The target is a bacterial plasmid stabilization system protein. Its site is a largely helical surface where charged side chains lie among hydrophobic ones, and the binder is an antibody Fv. Every structure and outcome here comes from a model's prediction, not from an experiment.

Target sequence: MKPLAWRPQARIDRQKEVRHYRDHAGPSVAQRLVDASWKALEQVRRDPAIGSPRIGELIEIPGLRSWRVAAFPLIWFYFERADCIDVVRLLGERQDILSIFGEEGGVT

Starting binder: VH: QITLKESGPTLVKPTQTLTLTCTVSGFSPTSDGDHWIRQPPGKALEWLGVIESKGYKYYNAAFMSRLTITKDNSKNQVVLTMNNMDPVDTATYYCARNDRGDPGDIYWGQGTLVTVSS VL: DIQMTQSPSSLSASVGDRVTITCKASQDIRMELAWYQQKPGKAPKLLIYDATARHTGVPDRFSGSGYGTDFTFTISSLQPEDIATYFCQQDDINTSTFGQGTKLEIK

The two are predicted to dock like this:
């Protein structure tokens, strides 16, 4: 299985979501988010093609795939690279994903 | 850059309460938590606990009965209180801030040696 | 509580040698593992976070690998300034645990 490579913003995204859930739903829910977020990435490692290419196609970022965190309204965005899984972002389902990726410029 | 500095007594008698203050200075737009860690001379690091930006606290189970961590956001200070000190508690005490606004960054104080003896 | 076991507890190597230190977690910690360097009289310095990511300014001779419970830290070509004690750290949102350390010496 390919190793995970975290982009800095992906780490920041998860930390922000974990802090949000800890503050608003408590430590037990925050821990479940941590566990679910890892489980989603483990599924991507086992089968990188499992993530949908649909959002990447809509926003014209070829190869970008998305995979949802079970039980939470959060989506991992990643690329499968030759030597790694390139973990790009963790975004909420209701966020303006096109605007977010547009502001960051070349995600590739 | 963030700078952390531990301050407080360097000598404490057995049974007394230790109070250490960590003063954080410099620009820090976000913080995940402020930690206390200690290191007995020649031994491994021991994590004591953390206080998060919203005030949630987590302690190492081995110390939680005599340990309190508090935070004064207006002074940018984090305070460690440890009751019933014993000579085995002699160690260098560090504070550290895990600033997740700059990924992978953790900032350590220089540490302060606290000796517990009669 | 999660326990972190480092191996070896001490190590002697020559300048230019490849050095490998291992760390084993008592339960699955995914990639929530860091490696620290500590020189005598100094605070620990972060080298590797998230099991594999080099911290800013860390030379590329330092690397980390692993996932789950078994982790490896490597110095590809030992330099004289690398004399230190090395610690692994499990770090999650609630708790943290350090390994007992590996003292690295130059022959």
């Amino acid at each position: 299985m390919k190793p995970l490579a975290w982009r800095p913003q992906a780490r920041i995204d998860r930390q922000k979501e974990v802090r949000h859930y800890r503050d608003h739903a408590g430590p037990s829910v925050a821990q479940r988010l941590v566990d679910a977020s890892w489980k989603a990435l483990e599924q991507v490692r086992r089968d990188p093609a499992i993530g949908s290419p649909r959002i990447g196609e809509l926003i014209e970022i070829p190869g970008l795939r998305s995979w949802r965190v079970a039980a939470f309204p959060l989506i991992w965005f990643y690329f499968e690279r030759a030597d790694c899984i390139d973990v790009v972002r963790l975004l909420g389902e209701r966020q303006d994903i096109l605007s977010i990726f547009g502001e960051e410029g070349g995600v590739t | 850059q963030i700078t952390l500095k531990e301050s407080g007594p360097t000598l404490v008698k057995p049974t007394q309460t230790l109070t250490l203050t960590c003063t954080v200075s410099g620009f820090s737009p976000t913080s995940d938590g402020d930690h206390w860690i200690r290191q007995p001379p020649g031994k491994a690091l021991e994590w004591l606990g953390v206080i998060e930006s919203k005030g949630y606290k987590y302690y190492n189970a081995a110390f939680m009965s005599r340990l309190t961590i508090t935070k004064d956001n207006s002074k940018n200070q984090v305070v460690l209180t440890m009751n019933n000190m014993d000579p085995v508690d002699t160690a260098t005490y560090y504070c550290a801030r895990n600033d997740r606004g700059d990924p992978g960054d953790i900032y350590w104080g220089q540490g302060t040696l606290v000796t517990v003896s009669s | 509580d999660i326990q972190m076991t480092q191996s070896p507890s001490s190590l002697s190597a020559s300048v230019g040698d490849r050095v490998t230190i291992t760390c084993k977690a008592s339960q699955d910690i995914r990639m929530e593992l860091a490696w620290y360097q500590q020189k005598p009289g100094k605070a620990p310095k972060l080298l590797i976070y998230d099991a594999t990511a080099r911290h800013t300014g860390v030379p590329d001779r330092f690397s980390g690998s692993g996932y789950g419970t078994d982790f490896t830290f490597t110095i590809s070509s030992l330099q004289p300034e690398d004399i230190a004690t090395y610690f692994c750290q499990q770090d999650d949102i609630n708790t943290s645990t350090f390994g007992q350390g590996t003292k690295l010496e130059i022959k």

Binder residues carry H: or L: for the heavy or light chain, target residues have no prefix, and numbering is sequential along each chain. Each candidate is made from the incumbent, the best design so far, and judged against it.

At the start, H:Lys54 in CDR-H2 rests against Asp23, while L:Asn94 in CDR-L3 grazes Arg22 and Gln31. Does H:Lys54His + L:Asn94Gln improve binding?

Result: No, predicted binding declines. The candidate has no reliable pose, so contacts cannot tell us why.

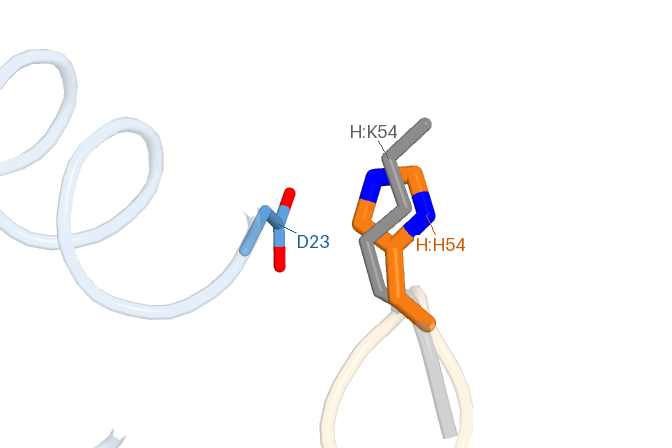
H:Lys54His is overlaid on the incumbent's pose near Asp23, with the old side chain gray, the new one orange and the target's residues blue. Dashes in these pictures mark polar contacts in a single prediction; a bond that most other predictions lack is treated as absent in the text.

Consider L:Asn94 alone, with its faint touch on Arg22 and Gln31. Is L:Asn94Leu a favourable swap?

Result: Yes, it is predicted to be highly favourable, and this becomes the incumbent. Leucine packs against Val18, Arg22, Ala30 and Gln31, while L:Ile93 gains Arg14 and H:Arg100 gains a backbone hydrogen bond with Gln15. A hydrophobic side chain probably suits this valine and alanine patch better than a polar amide does.

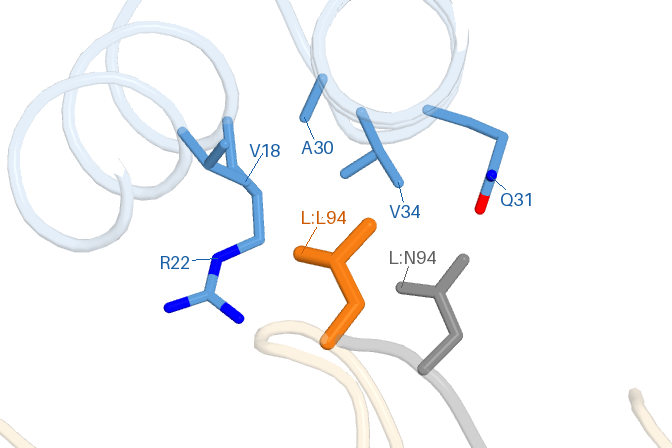
L:Asn94Leu is shown with Val18, Arg22, Ala30, Gln31 and Val34.

With L:Leu94 on that patch, its neighbour L:Ile93 lies against Arg14, Gln15 and Val18. How does L:Ile93Pro + L:Leu94Asn compare with the incumbent?

Result: It is predicted to bind far worse, with no dependable pose. Giving up leucine plausibly costs packing, and proline may also distort the loop.

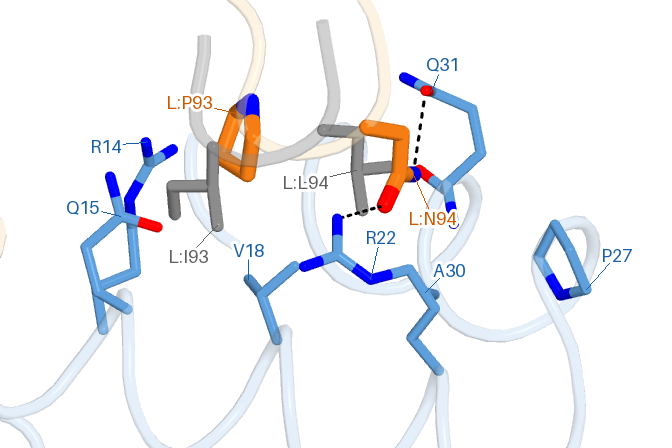
L:Ile93Pro + L:Leu94Asn is shown with Arg14, Gln15, Val18, Arg22 and Ala30.

In the incumbent's CDR-H1, neither H:Ser31 nor H:Asp32 keeps a steady hold on the target. Does H:Ser31Lys + H:Asp32Tyr improve binding?

Result: Yes, predicted binding improves greatly, and both swaps carry forward. H:Lys31 and H:Arg100 now lean on Ile12, perhaps through their hydrocarbon stems. H:Tyr32 makes no lasting contact but could shape the loops, so the credit belongs to the pair.

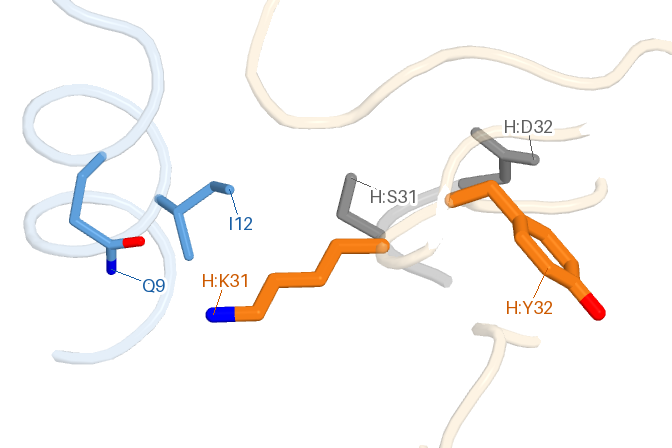
H:Ser31Lys + H:Asp32Tyr is shown with Gln9 and Ile12.

Besides touching Ile12, H:Arg100 in CDR-H3 hydrogen-bonds to Gln15 and sits near the like-charged Arg19. L:Glu32 in CDR-L1 forms a salt bridge with Arg14 and both packs and hydrogen-bonds with Trp38. Is H:Arg100Glu + L:Glu32Phe favourable?

Result: No, it is computed to be strongly unfavourable. H:Glu100 only skims the target, despite a charge that should complement Arg19. L:Phe32 lies against Arg14 and Trp38, and L:Asp92 picks up a bridge to Arg14, apparently too little compensation.

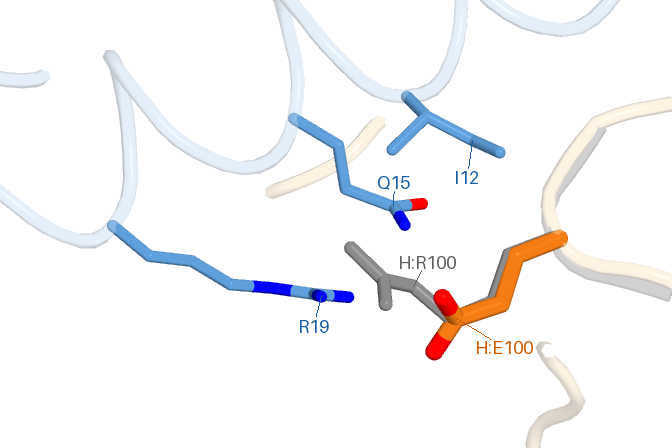
H:Arg100Glu is shown with Ile12, Gln15 and Arg19.

L:Arg30 in CDR-L1 bridges to Asp35 and Glu42 and lies on Trp38, while L:Glu32 holds Arg14 and Trp38. How does the binder fare after L:Arg30Tyr + L:Glu32Leu?

Result: Its modelled binding is far worse, and its placement is uncertain. Removing charges that complement the target is a likely cause.

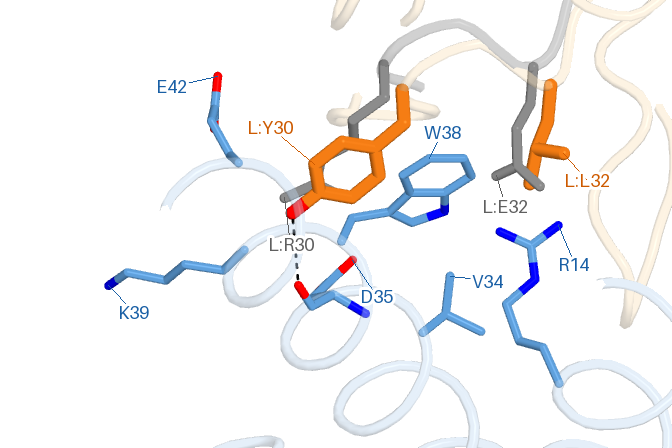
L:Arg30Tyr + L:Glu32Leu is shown with Arg14, Asp35, Trp38 and Glu42.

H:Arg100 engages Ile12 and Gln15, whereas H:Gly101 just brushes Pro8, Arg11 and Ile12. Does H:Arg100Tyr + H:Gly101Tyr improve on the incumbent?

Result: No, predicted binding falls steeply. H:Tyr101 settles against Pro8 and Ile12, but H:Tyr100 hardly reaches the target and H:Lys31 loses Ile12. The new packing seems not to repay the lost contacts, including the hydrogen bonds to Gln15.

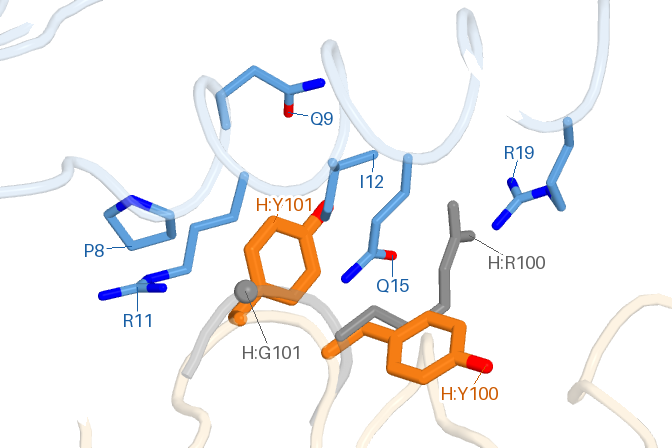
H:Arg100Tyr + H:Gly101Tyr is shown with Pro8, Arg11, Ile12, Gln15 and Arg19.

L:Arg30 pairs with Asp35 and Glu42, and L:Leu94 covers Val18, Arg22, Ala30, Gln31 and Val34. Is L:Arg30Phe + L:Leu94Asp a favourable change?

Result: No, the prediction is strongly unfavourable, and no trustworthy pose emerges. Phenylalanine cannot form salt bridges, and aspartate would be costly to bury in a hydrophobic patch. Either could be responsible.

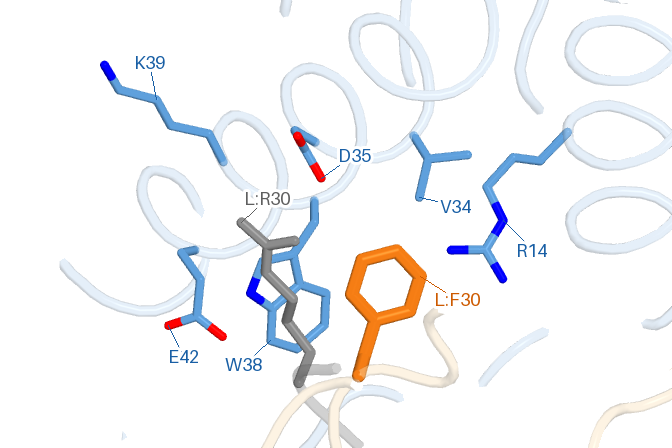
L:Arg30Phe is shown with Asp35, Trp38 and Glu42.

H:Tyr58 in CDR-H2 leans on Arg22, which also belongs to the patch under L:Leu94. Where does H:Tyr58Ser + L:Leu94Asn stand against the incumbent?

Result: It is expected to bind far worse. Serine makes no stable contact, asparagine merely grazes Arg19 and Arg22, and H:Arg100 loses Ile12. These small polar side chains probably leave too much surface uncovered.

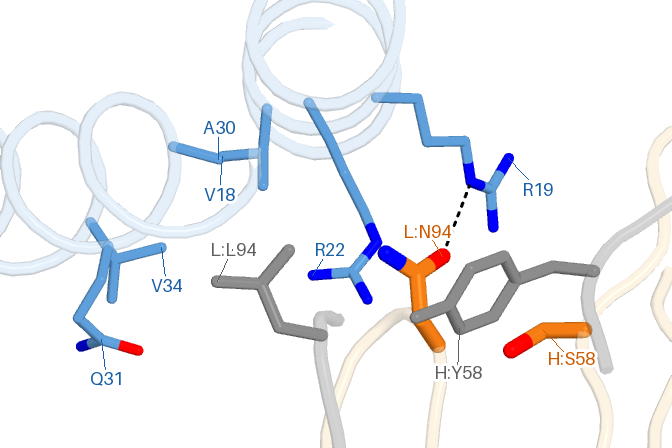
H:Tyr58Ser + L:Leu94Asn is shown with Val18, Arg19, Arg22, Ala30 and Val34.

L:Gln27 in CDR-L1 scarcely meets Gln31, and L:His55 in CDR-L2 has no persistent target contact. Does L:Gln27Ser + L:His55Ala improve binding?

Result: Yes, predicted binding improves, and both swaps join the incumbent. Neither new residue holds the target. Elsewhere, L:Arg30 gains packing against Asp35 while losing its bridge to Glu42, and framework L:Tyr67 packs against Glu42. The effect may be indirect, as the contacts offer no clear explanation.

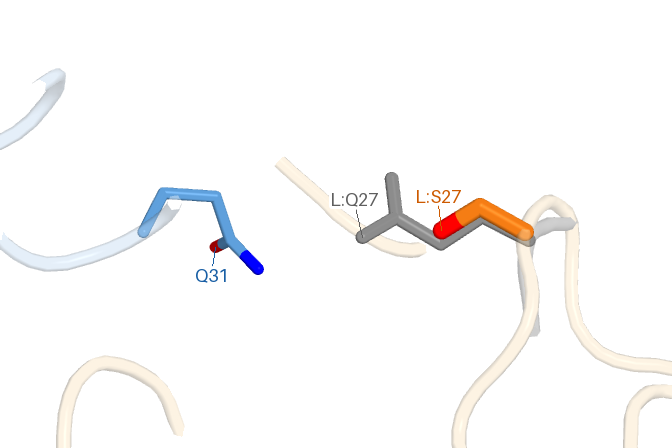
L:Gln27Ser is shown with Gln31.

L:Arg30 now bridges to Asp35 and rests on both it and Trp38, while H:Tyr58 still meets Arg22. Is H:Tyr58Gly + L:Arg30Tyr favourable?

Result: No, it is predicted to be very unfavourable. L:Tyr30 keeps the packing but offers Asp35 a hydrogen bond in place of a salt bridge. H:Gly58 leaves Arg22, and H:Tyr56 loses its hydrogen bonds to Arg22 and Asp23, so both chains may contribute.

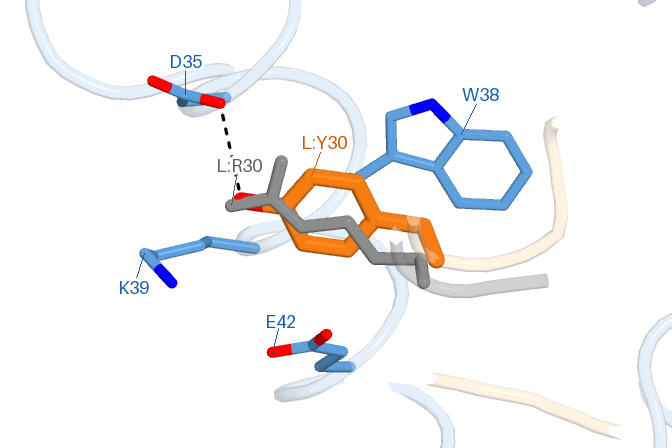
L:Arg30Tyr is shown with Asp35, Trp38, Lys39 and Glu42.

H:Tyr56 in CDR-H2 lies against Arg19 and Asp23 and hydrogen-bonds to Arg22 and Asp23, while H:Arg100 holds Ile12 and Gln15. How does H:Tyr56Arg + H:Arg100Tyr compare?

Result: Computed binding is far worse, although H:Arg56 bridges to Asp23 and H:Tyr100 packs and hydrogen-bonds with Gln15 and Arg19. These attractive contacts may not replace the old ones with Arg22 and Ile12, and H:Arg56 brings positive charge toward the target's arginines.

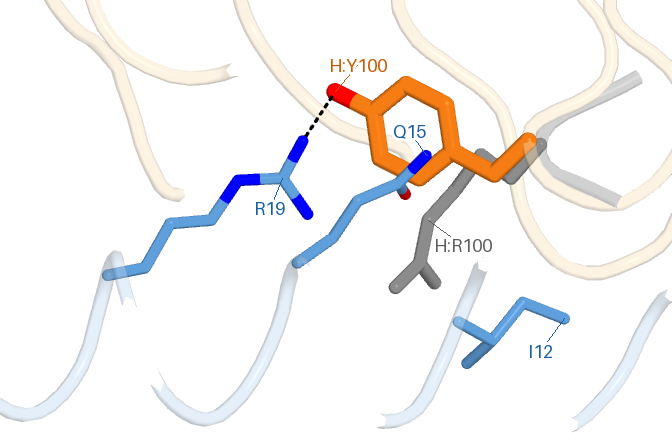
H:Arg100Tyr is shown with Ile12, Gln15 and Arg19.

Return to L:Arg30 on Asp35 and Trp38, and L:Leu94 on the patch around Val18. Does L:Arg30Thr + L:Leu94Tyr strengthen binding?

Result: No, predicted binding drops sharply, and the pose is unresolved. Threonine lacks arginine's reach and charge, and tyrosine may be too bulky for leucine's place.

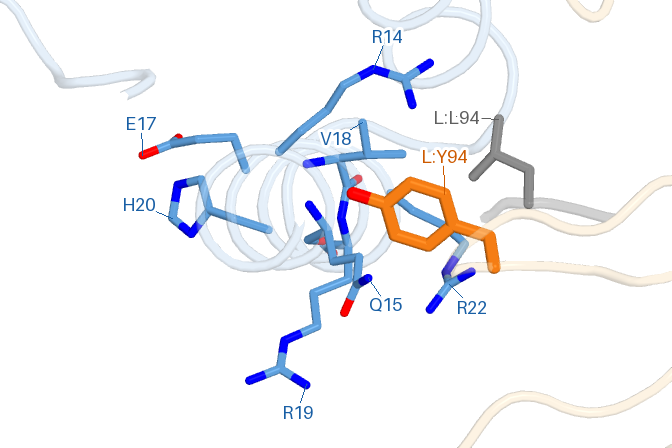
L:Leu94Tyr is overlaid on the incumbent's pose, with Arg14, Gln15, Val18, Arg19 and Arg22.

H:Arg100 spans Ile12 and Gln15, and L:Leu94 reaches Val18, Arg22, Ala30, Gln31 and Val34. Would you call H:Arg100Tyr + L:Leu94Ile favourable?

Result: No, it is modelled as strongly unfavourable. Tyrosine rests on Gln15 without hydrogen bonds, and isoleucine misses Arg22 and Val34. Leucine's shape may matter, but H:Tyr100 also appears in other poorly ranked candidates, so we cannot single out isoleucine.

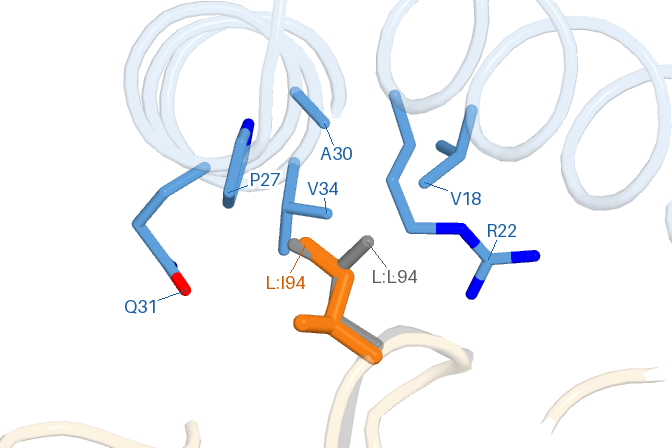
L:Leu94Ile is shown with Val18, Arg22, Ala30, Gln31 and Val34.

Recall that H:Arg100 hydrogen-bonds to Gln15, and L:Glu32 links Arg14 and Trp38. Following H:Arg100Trp + L:Glu32Asp, how does the binder compare?

Result: It is predicted to bind worse. Tryptophan covers Ile12 and Gln15 but makes no hydrogen bond. Aspartate keeps the charge yet only brushes Arg14 and Trp38, which suggests that length matters there too.

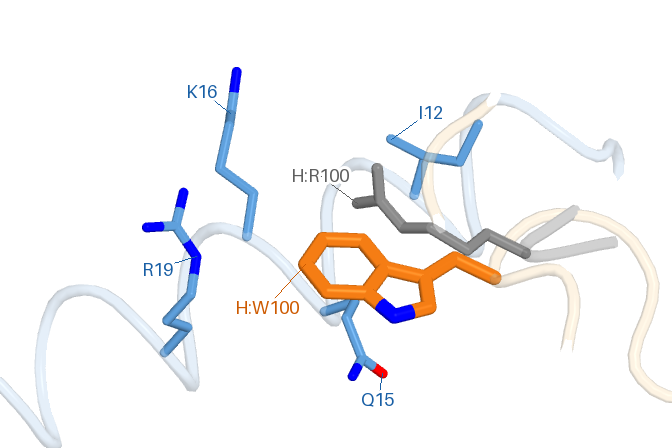
H:Arg100Trp is shown with Ile12, Gln15, Lys16 and Arg19.

L:Arg30 and L:Met31 both lie against Trp38, with the arginine also paired to Asp35. Does L:Arg30Trp + L:Met31Ile improve binding?

Result: No, computed binding declines greatly, and the binder cannot be placed reliably. Losing the charge and crowding Trp38 with less flexible side chains are possible reasons.

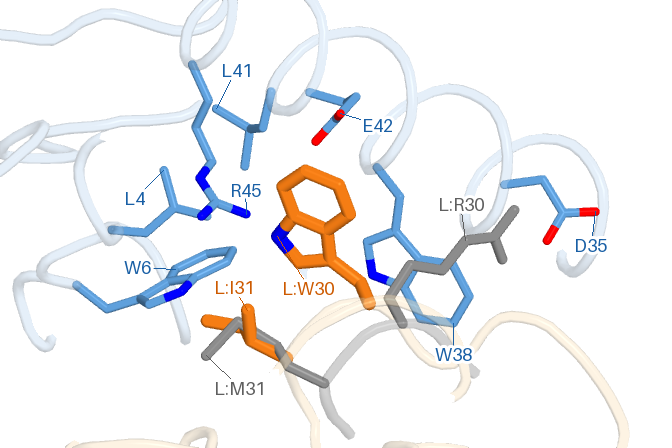
L:Arg30Trp + L:Met31Ile is shown with Leu4, Asp35, Trp38 and Glu42.

L:Ile93 sits against Arg14, Gln15 and Val18 and makes a backbone hydrogen bond with Arg22, while L:Arg30 holds Asp35 and Trp38. Is L:Arg30Leu + L:Ile93Glu favourable?

Result: No, it is predicted to be very unfavourable. Without a credible pose, we can only infer that leucine forfeits the salt bridge and glutamate sits poorly beside Val18.

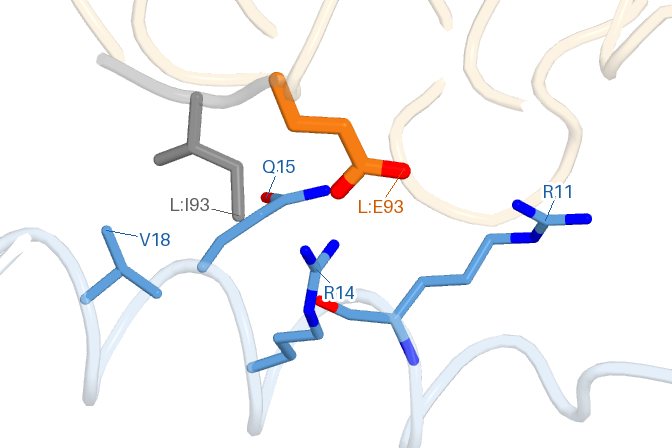
L:Ile93Glu is overlaid on the incumbent's pose, with Arg11, Arg14, Gln15 and Val18.

Take H:Tyr58 by itself, resting against Arg22. How does H:Tyr58Arg compare with the incumbent?

Result: It is expected to bind worse. The new arginine hardly meets Arg22, and H:Tyr56 loses its hydrogen bonds to Arg22 and Asp23. Serine and glycine also gave up the packing here, so the aromatic ring probably supplies a useful surface. Arginine may add repulsion as well.

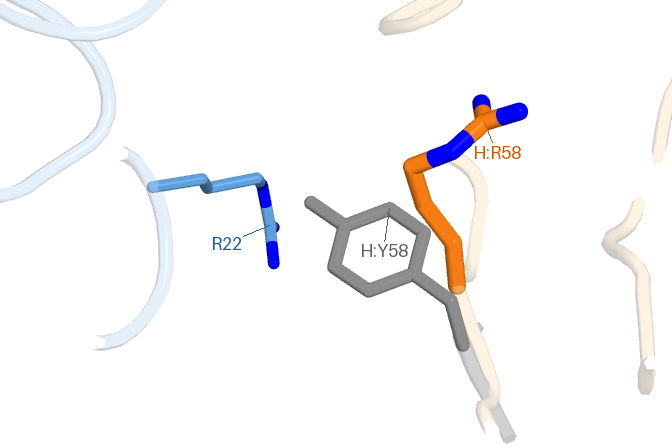
H:Tyr58Arg is shown with Arg22.

The best design overall carries H:Ser31Lys + H:Asp32Tyr + L:Gln27Ser + L:His55Ala + L:Asn94Leu. It is predicted to bind far better than the start, with a confidently modelled interface.

Final binder: VH: QITLKESGPTLVKPTQTLTLTCTVSGFSPTKYGDHWIRQPPGKALEWLGVIESKGYKYYNAAFMSRLTITKDNSKNQVVLTMNNMDPVDTATYYCARNDRGDPGDIYWGQGTLVTVSS VL: DIQMTQSPSSLSASVGDRVTITCKASSDIRMELAWYQQKPGKAPKLLIYDATARATGVPDRFSGSGYGTDFTFTISSLQPEDIATYFCQQDDILTSTFGQGTKLEIK

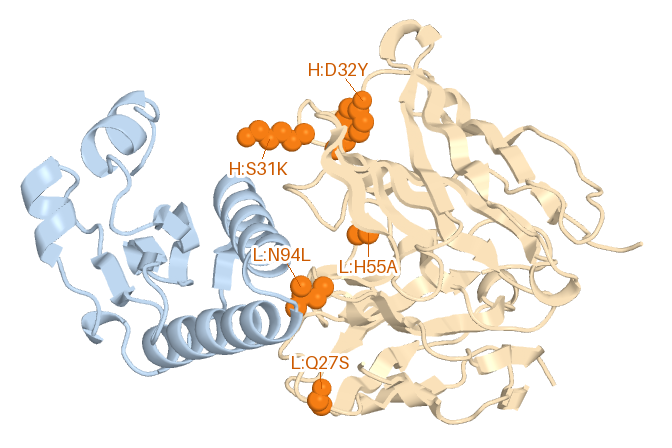
The whole final complex is shown with the target pale blue, the binder pale orange and the side chains that differ from the start as orange spheres.

What, then, does this target want? The predictions most clearly favour leucine at L:94, on the hydrophobic patch of Val18, Ala30 and Val34, and tyrosine at H:58, against Arg22. Single swaps support both.

The remaining preferences rest on paired swaps and are less certain. The predictions favour long charged side chains that also pack: L:Arg30 at Asp35 and Trp38, L:Glu32 at Arg14 and Trp38, and H:Arg100 at Ile12 and Gln15. They favour keeping H:Tyr56 for its hydrogen bonds, and L:Ile93 and L:Met31 for hydrophobic contact. They also prefer H:Lys31 with H:Tyr32, and L:Ser27 with L:Ala55, although of these only the lysine steadily touches the target.

They argue against small polar or acidic residues on the hydrophobic patch, against removing or shortening the charged side chains at L:30 and L:32, and against arginine in place of the CDR-H2 tyrosines. Nor do they reward bulk alone: every candidate that puts an aromatic ring at L:30 or H:100 has weaker predicted binding than its incumbent.